The starting design is an antibody Fv that sits against the helices and a connecting loop of its target, a YhcG N-terminal domain-containing protein from Eubacteriales. Every structure and effect on binding here comes from a computer model's assessment of the interface, not from measurement.

Target sequence: MADREVGFVVNDEYKAWIETIKSKIKHSQIKASVKVNYEMLDLYWDIGRDIVAKQKHAKWGDAFLTTMSRDLKKTFPNMSGFSVQNLKSIRYWYRFYNSDENGLQAVSQFAV

Starting design: VH: EVQLQESGPSLVKPSQTLSLTCSVTGDSINILFWSWIRKFPGNKLEYMGYIDILGRSEYHPSLKSRISITRDTSKNQHYLQLSSVTTEDTATYYCANLNEPYWGEGTLVTVSA VL: DIVLTQSPATLSVTPGDSVSLSCRASQSVSTDLHWYQQKSHESPRLLIKYASTLDSGIPSRFSGSGSGTDFTLSINSVETEDFGMYFCQQSYEMPYTFGGGTKLEIK

The two are predicted to dock like this:
Amino acid sequence: MADREVGFVVNDEYKAWIETIKSKIKHSQIKASVKVNYEMLDLYWDIGRDIVAKQKHAKWGDAFLTTMSRDLKKTFPNMSGFSVQNLKSIRYWYRFYNSDENGLQAVSQFAV
Amino acid sequence: EVQLQESGPSLVKPSQTLSLTCSVTGDSINILFWSWIRKFPGNKLEYMGYIDILGRSEYHPSLKSRISITRDTSKNQHYLQLSSVTTEDTATYYCANLNEPYWGEGTLVTVSA
Amino acid sequence: DIVLTQSPATLSVTPGDSVSLSCRASQSVSTDLHWYQQKSHESPRLLIKYASTLDSGIPSRFSGSGSGTDFTLSINSVETEDFGMYFCQQSYEMPYTFGGGTKLEIK
């Protein structure tokens, strides 16, 4: 029983999607460096929602988070928070505040 | 780059409230969760709980009735309060993020009459 | 909460010996199981993440295996700097939990 690696194969959907994430991070960096933490909250919500959606609809397993972590660390080497576990925590955070219903309903229940 | 430092009293009397501060320095804007962990004299580790970026906390069930984890985002600080302490709460207390991970240096708190 | 049970509690070895440490989870944690080393008067140090991935800067004599509920940390040819405490930690669900620890000590 040798080591088994179930890897994610990078495809055109992933390549296009990861570029949108990189753009959102870059935009949020500019806003956060000047303004309030709320832009980073919006970013984390978007990332968490996208991760959940890709796993549900595009059948991406957790292995793509390793690829995503690597890509983000390469693009933003001076930023912390792009570990695989932090990406999973963003997904957990989104799921916690987003019930099986509308995400706004879940956020309103726990934001107070 | 990110550094964590615990501070607070090193000696607390039984029945009092243990209060500790974690000061975070460095680029931590992307960190969602801040945790408190303690190590008992038998070298056992206990994950006490965490606070998220929205200020919501979750606690280890055994501590739920006497623990509070809070924050002050303007000071980039997180706080641990543990009420009604006994000598069994003597431990080294760490603030941490277990995702990257980052660990503070730890602070020994002794509960003694 | 997910309980992690480590065995043995203490492992006495001579430098050069090879050893395996066990961590068993009360329910499946997939591969979300990590191994820490803690020496006296130091903060914990991540060794293995996600059951089998060496953290940066960790010697190749350390390795990890397992998934689901049964996990193993192996040290090939123990060195004197390896003595100390070893903890497993799960990140499958909040709150995270730690195993009870295994003390690796010189025989």

Residues are numbered sequentially along each chain. Heavy Leu32, Ile53 and Leu54 cover a hydrophobic patch around target Leu41, Tyr44 and Trp93. Heavy Asn99 and Glu100 meet a polar stretch around target Ser83, while the light chain hydrogen-bonds to target Gln85 and forms a salt bridge with Lys88.

Heavy Asn30 hydrogen-bonds to target Tyr44, Ser80 and Asn86, and heavy Tyr50 grazes target Tyr92. Does mutating heavy asparagine 30 to glutamine and tyrosine 50 to valine tighten or loosen the modelled complex? It tightens it, and this variant becomes the parent sequence for the next step. Gln30 keeps a backbone bond to target Tyr44 and reaches Asn37 and Met40, plausibly through its extra length, while Val50 makes no lasting contact. This step cannot separate their contributions.

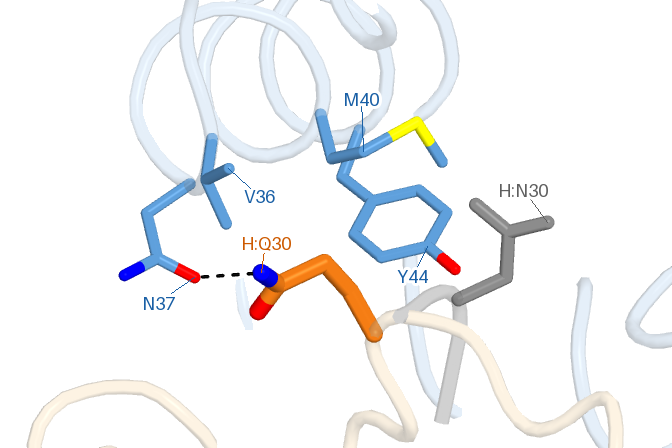
Heavy asparagine 30 to glutamine, with the old side chain gray, the new one orange, and target Asn37, Met40 and Tyr44 blue. Throughout, dashed lines are the polar contacts of just the one model drawn; the text goes by what most predictions agree on, which may be fewer bonds.

Heavy Gln30 bonds to target Asn37, and heavy Asn99 to Ser83, Asn86 and Ser89; light Ser30 and Asp55 have no stable contacts. Does it hurt to mutate heavy glutamine 30 to asparagine and asparagine 99 to glycine, with light serine 30 to glycine and aspartate 55 to glutamate? Yes, predicted binding falls sharply, and the model cannot place the binder reliably. Losing the side-chain bonds of Asn99 is one plausible cause.

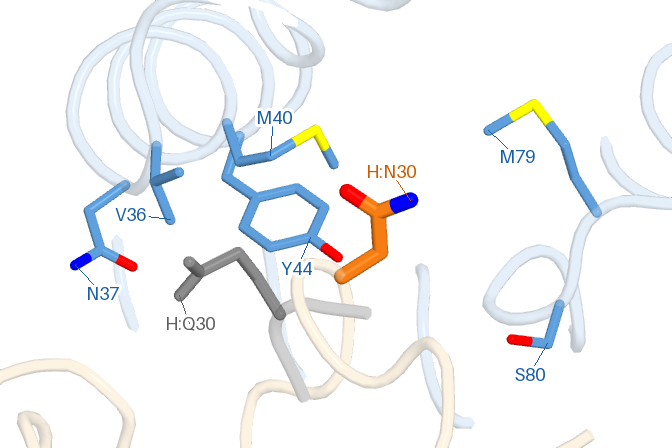
Heavy glutamine 30 to asparagine, overlaid on the parent pose near target Asn37, Met40 and Tyr44.

Near heavy Gln30, heavy Leu32 lies against target Ser89, Ile90 and Trp93. Heavy Arg56 rests on target Phe96, and light Tyr50 bonds to Gln85. Is recognition compromised by heavy glutamine 30 to leucine, leucine 32 to methionine and arginine 56 to glycine, plus light tyrosine 50 to histidine? No, predicted recognition is about the same, and the parent stays. Leu30 settles against target Leu43, Tyr44 and Phe82, and Met32 still covers the hydrophobic patch, perhaps offsetting the lost Phe96 contact and Gln85 bonds.

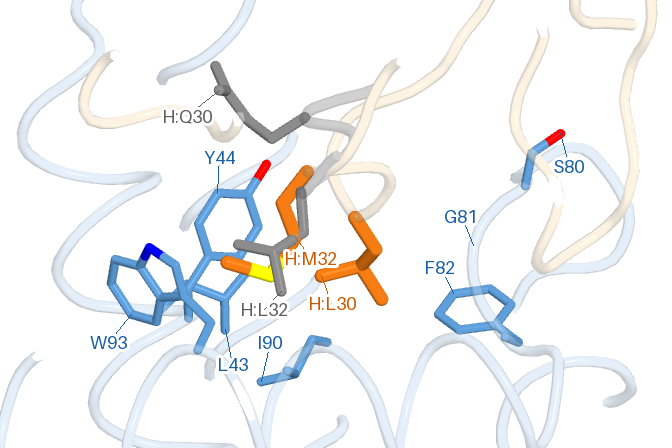
Heavy glutamine 30 to leucine and leucine 32 to methionine, with target Tyr44, Phe82, Ile90 and Trp93.

Alongside the contacts of heavy Leu32 and Asn99, heavy Asp52 bonds to target Tyr97 and light Ser91 to target Gln85. Would binding be better or worse with heavy leucine 32 to phenylalanine, aspartate 52 to glutamate and asparagine 99 to threonine, plus light serine 91 to asparagine? Far worse, the model predicts, with no dependable structure. Hydrogen bonds are sensitive to reach, so even these similar side chains may miss their partners.

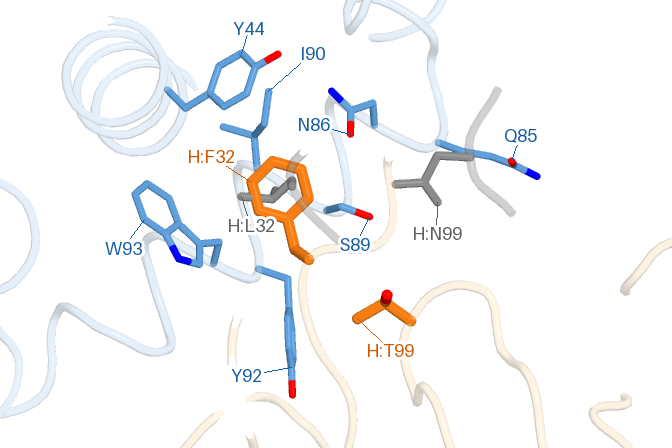
Heavy leucine 32 to phenylalanine and asparagine 99 to threonine, with target Tyr44, Asn86, Ser89 and Trp93.

Suppose the mutations are heavy leucine 32 to asparagine, arginine 56 to valine and asparagine 99 to leucine, plus light serine 91 to threonine. The old residues meet target Ile90, Phe96, Asn86 and Gln85, respectively. What happens? Binding is expected to weaken greatly, and the binder's position becomes uncertain. A polar group in a greasy site and a greasy group in a polar one are both likely mismatches.

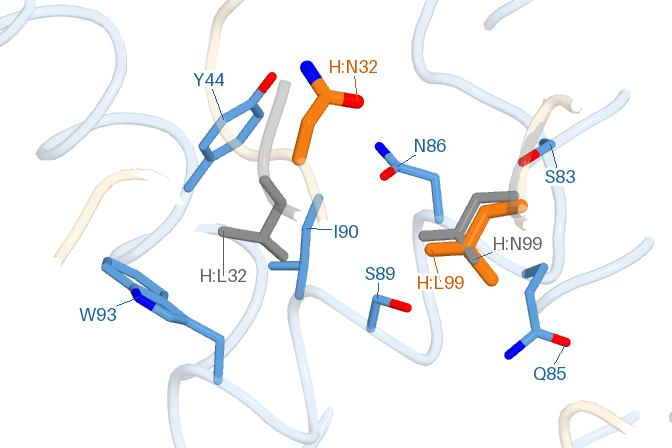
Heavy asparagine 99 to leucine and leucine 32 to asparagine, overlaid on the parent pose near target Asn86, Ser89 and Ile90.

Heavy Ile53 nestles against target Leu41, Tyr44 and Trp93. How should isoleucine 53 to leucine rank against the parent sequence? Level in predicted binding, so it is not kept. Leu53 retains Leu41 and Tyr44 but loses Trp93, suggesting that the patch tolerates either hydrophobic shape.

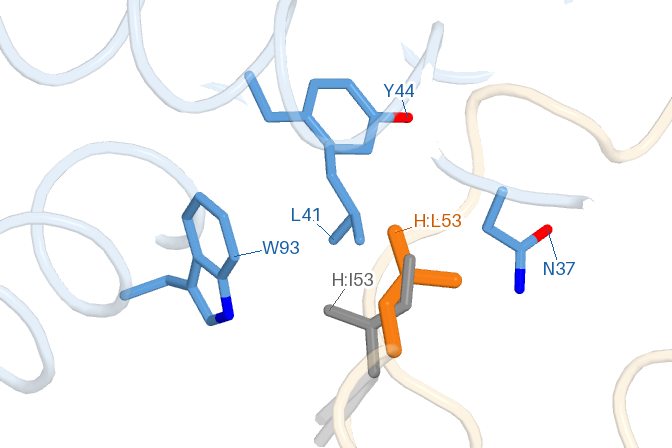
Heavy isoleucine 53 to leucine, with target Leu41, Tyr44 and Trp93.

Heavy Gly55 has no regular partner, while heavy Glu58 hydrogen-bonds to target Tyr92. Do glycine 55 to glutamate and glutamate 58 to aspartate tighten or loosen the modelled complex? They loosen it, leaving the new contacts unclear. The shorter aspartate may fall short of Tyr92, or the loop may need glycine's flexibility.

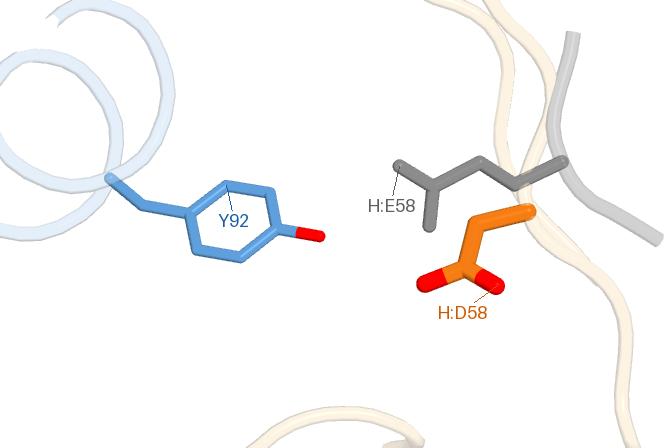
Heavy glutamate 58 to aspartate, beside target Tyr92.

Heavy Ser57 makes no sustained contact with the target. Does serine 57 to alanine hurt binding? No, it is predicted to help, and it joins the parent sequence. Ala57 also stays off the target. Heavy Phe33 gains contact with target Trp93, while heavy Gln30 loses Met40 and heavy Leu32 loses Ser89. These shifts do not clearly explain the gain.

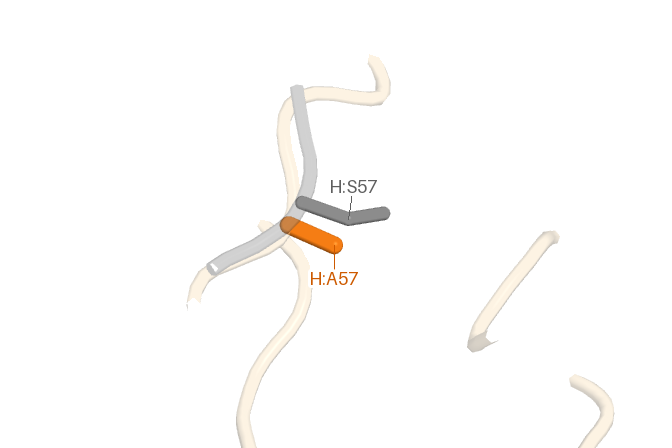
Heavy serine 57 to alanine, with no target residue near enough to draw.

Heavy Phe33 and Leu54 both touch target Trp93, heavy Asn99 bonds to Ser89, and light Tyr50 bonds to Gln85. Is recognition compromised by heavy phenylalanine 33 to glycine, leucine 54 to arginine and asparagine 99 to valine, plus light tyrosine 50 to leucine? Yes, severely in the prediction, which settles on no clear arrangement. The set probably strips away hydrophobic cover and hydrogen bonds at once.

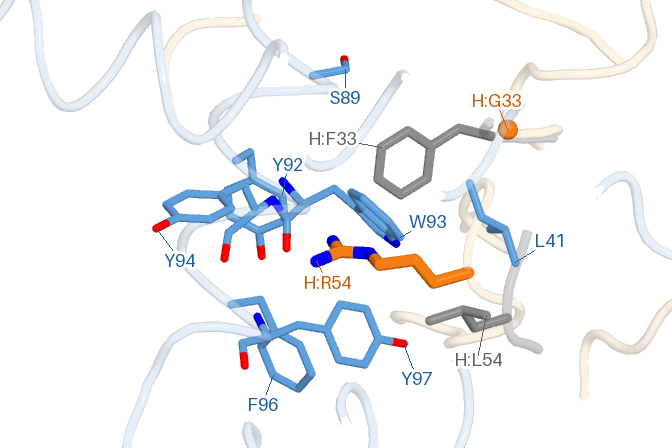
Heavy leucine 54 to arginine and phenylalanine 33 to glycine, overlaid on the parent pose near target Leu41, Trp93 and Tyr97.

Heavy Asn99 and light Tyr50 both meet target Gln85, while heavy Tyr102 brushes target Ser80 and light Ser52 brushes Ala2. Would binding be better or worse with heavy asparagine 99 to glutamate and tyrosine 102 to tryptophan, plus light tyrosine 50 to histidine and serine 52 to glycine? Neither: predicted binding is similar, and the parent stands. Glu99 preserves the bonds to target Ser83 and Ser89, suggesting that another hydrogen-bond acceptor can serve here. Trp102 leans on Ser80, and His50 touches Gln85 without bonding to it.

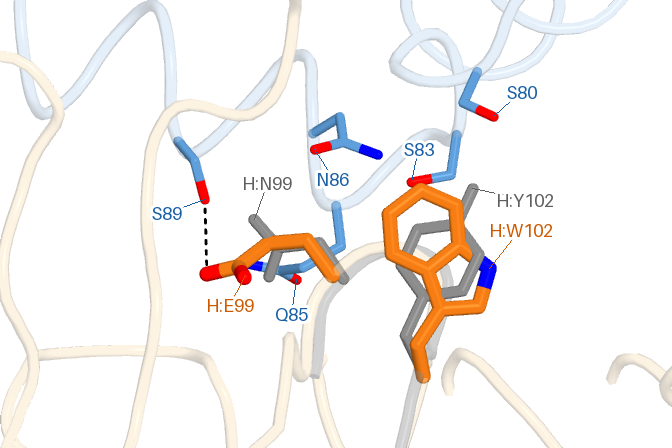
Heavy asparagine 99 to glutamate and tyrosine 102 to tryptophan, with target Ser80, Ser83 and Ser89.

Suppose the step is heavy leucine 32 to phenylalanine and isoleucine 53 to glycine, plus light aspartate 32 to glutamate and serine 52 to lysine. Both heavy residues touch target Trp93, light Asp32 pairs with target Lys88, and light Ser52 skims Ala2. What follows? Computed binding drops steeply, with no trustworthy placement. Phenylalanine may crowd the hydrophobic patch while glycine leaves a gap, though neither is tested alone.

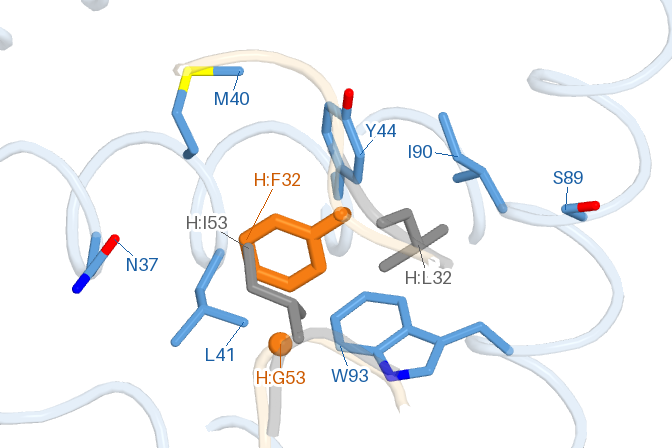
Heavy leucine 32 to phenylalanine and isoleucine 53 to glycine, with target Leu41, Tyr44, Ile90 and Trp93.

Heavy Val50 has no persistent contact, and heavy Ile53 touches target Leu41 and Trp93. Where does valine 50 to tyrosine with isoleucine 53 to leucine rank? Below the parent sequence in predicted binding. Leu53 trades Trp93 for Tyr44, and Tyr50 grazes target Tyr92, which heavy Glu58 no longer lies against. Since the leucine was neutral earlier, suspicion falls on the tyrosine.

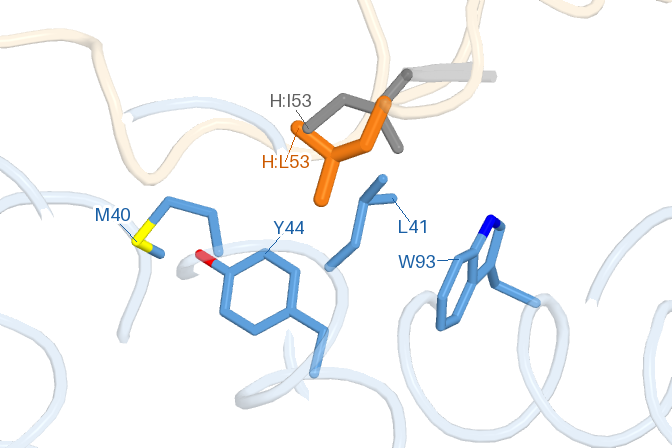
Heavy isoleucine 53 to leucine, with target Met40, Leu41, Tyr44 and Trp93.

Heavy Ile29 touches target Met40, and heavy Leu54 covers Leu41, Trp93 and Tyr97. Light Lys49 sits near the like-charged target Lys73, and light Tyr96 bonds to Gln85. Does the modelled complex tighten or loosen with heavy isoleucine 29 to phenylalanine and leucine 54 to glutamate, plus light lysine 49 to glutamate and tyrosine 96 to valine? It loosens greatly, and the binder shifts. Phe29 spreads onto the target loop around Ser80, but Glu54 leaves Leu41 and Trp93, and light positions 50, 91 and 96 lose bonds to Gln85. Those losses may outweigh the added contact and any relief of repulsion.

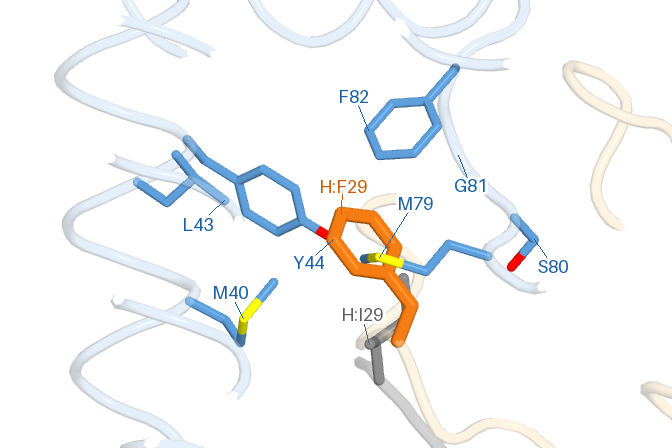
Heavy isoleucine 29 to phenylalanine, with target Met40, Tyr44, Ser80 and Phe82.

Does heavy valine 50 to tyrosine hurt on its own, given that the valine holds no target contact? Yes, predicted binding weakens. The tyrosine again only brushes target Tyr92, and some contacts appear elsewhere, so contacts do not explain the loss. Still, this isolates a preference for valine, which probably contributed to the first step.

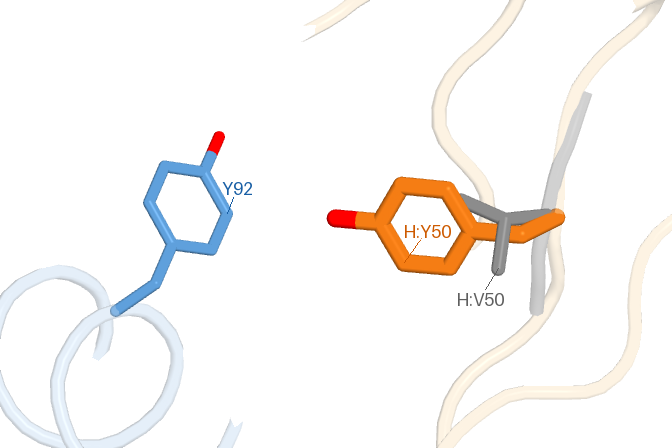
Heavy valine 50 to tyrosine, beside target Tyr92.

Heavy Ile53 rests against target Leu41 and Trp93, whereas heavy Pro101 and light Glu93 and Pro95 lack stable contacts. Is recognition compromised by heavy isoleucine 53 to leucine and proline 101 to asparagine, plus light glutamate 93 to threonine and proline 95 to leucine? No, predicted recognition improves, giving a new parent sequence. Leu53 touches Leu41, Tyr44 and Trp93, while the other new residues stay off the target. Light Ser91 and Tyr96 add contacts with target Gln85, and light Met94 reaches Ser89. Replacing the prolines may let the loops settle differently.

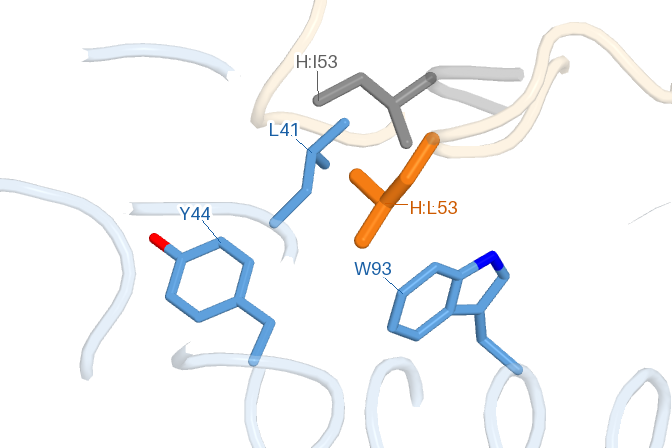
Heavy isoleucine 53 to leucine, among target Leu41, Tyr44 and Trp93.

Heavy Tyr102 now lies against target Ser80. Would tyrosine 102 to asparagine bind better or worse? About the same in the model, so tyrosine stays. Asn102 gives up the contact, which suggests that it contributes little.

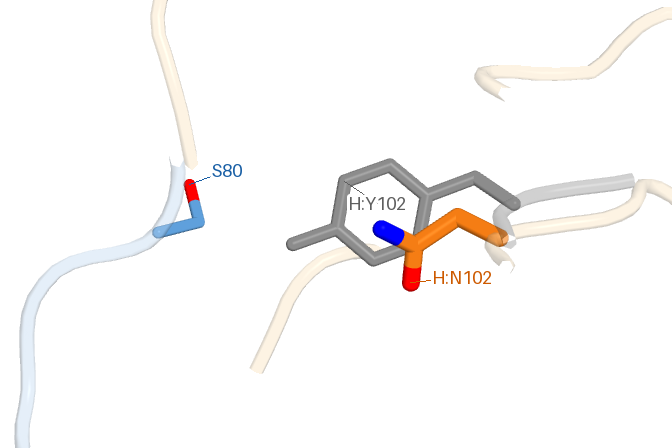
Heavy tyrosine 102 to asparagine, beside target Ser80.

Heavy Leu54 touches target Trp93, Tyr97 and Gln109, and heavy Glu100 bonds to target Gly81 and Ser83. Suppose leucine 54 to isoleucine and glutamate 100 to tryptophan are introduced: what happens? Predicted binding becomes much weaker, and the binder's placement is unresolved. A bulky indole cannot accept hydrogen bonds as glutamate does, a likely cause, although isoleucine's branching could also matter.

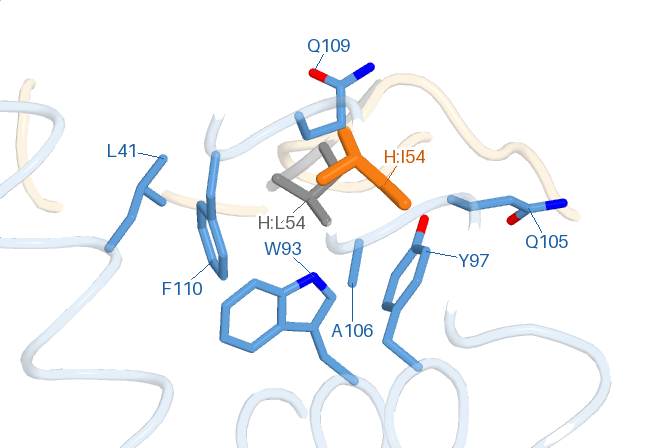
Heavy leucine 54 to isoleucine, overlaid on the parent pose near target Trp93, Tyr97 and Gln109.

Heavy Ile31 touches target Asn37 and Leu41, heavy Leu54 and Tyr102 meet target Trp93 and Ser80 respectively, and light Tyr50 bonds to Gln85. How should heavy isoleucine 31 to leucine, leucine 54 to serine and tyrosine 102 to phenylalanine, plus light tyrosine 50 to threonine, rank? Above the parent in predicted binding, and all are kept. Leu31 adds target Met40, Ser54 hydrogen-bonds to Trp93 and through its backbone to Gln109, and Phe102 retains Ser80. Light Thr50 scarcely reaches Gln85, but light His34 moves against it, and light Tyr96 switches to Ser89. Serine's small hydroxyl may suit the tryptophan's ring NH, though the gain belongs to the whole set.

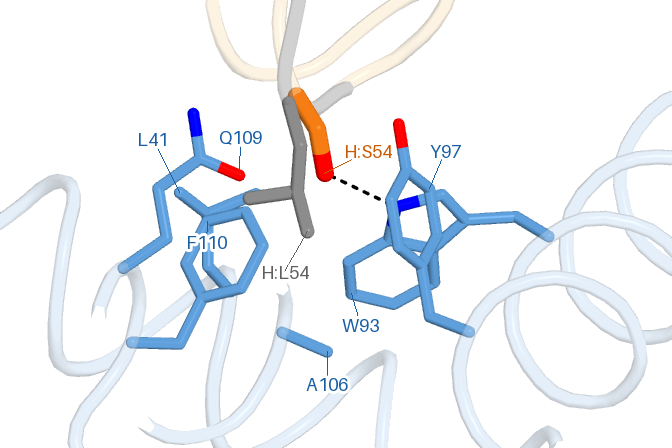
Heavy leucine 54 to serine, with target Trp93, Tyr97 and Gln109.

That variant is the best overall, with a confidently modelled interface and predicted binding far better than the start. It carries heavy Gln30, Leu31, Val50, Leu53, Ser54, Ala57, Asn101 and Phe102, and light Thr50, Thr93 and Leu95.

Final design: VH: EVQLQESGPSLVKPSQTLSLTCSVTGDSIQLLFWSWIRKFPGNKLEYMGVIDLSGRAEYHPSLKSRISITRDTSKNQHYLQLSSVTTEDTATYYCANLNENFWGEGTLVTVSA VL: DIVLTQSPATLSVTPGDSVSLSCRASQSVSTDLHWYQQKSHESPRLLIKTASTLDSGIPSRFSGSGSGTDFTLSINSVETEDFGMYFCQQSYTMLYTFGGGTKLEIK

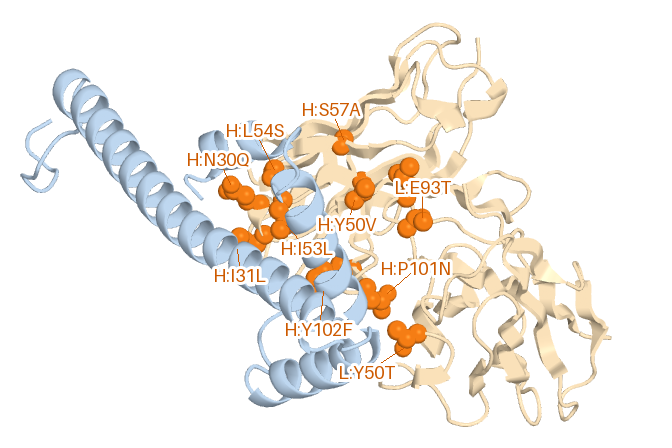
The final complex, with the target pale blue, the binder pale orange, and side chains that differ from the start as orange spheres.

The predictions favor a hydrophobic center ringed by well-placed polar groups. Heavy Leu31, Phe33 and Leu53 cover target Met40, Leu41, Tyr44, Ile90 and Trp93. Around them, heavy Gln30, Asp52, Ser54 and Glu58 hydrogen-bond to target Asn37, Tyr97, Trp93 and Tyr92, respectively. The target's polar stretch from Gly81 to Ser89 is best served by hydrogen-bond acceptors at heavy 99 and 100, an aspartate at light 32 for Lys88, and a light-chain partner for Gln85, such as His34.

Away from direct contact, the predictions prefer valine to tyrosine at heavy 50 and alanine to serine at heavy 57, while heavy 102 is tolerant. They argue against glycine at heavy 33 or 53, phenylalanine or asparagine at heavy 32, a charge at heavy 54, and hydrophobic residues at heavy 99 or 100, though each of those warnings comes from mutations made in combination.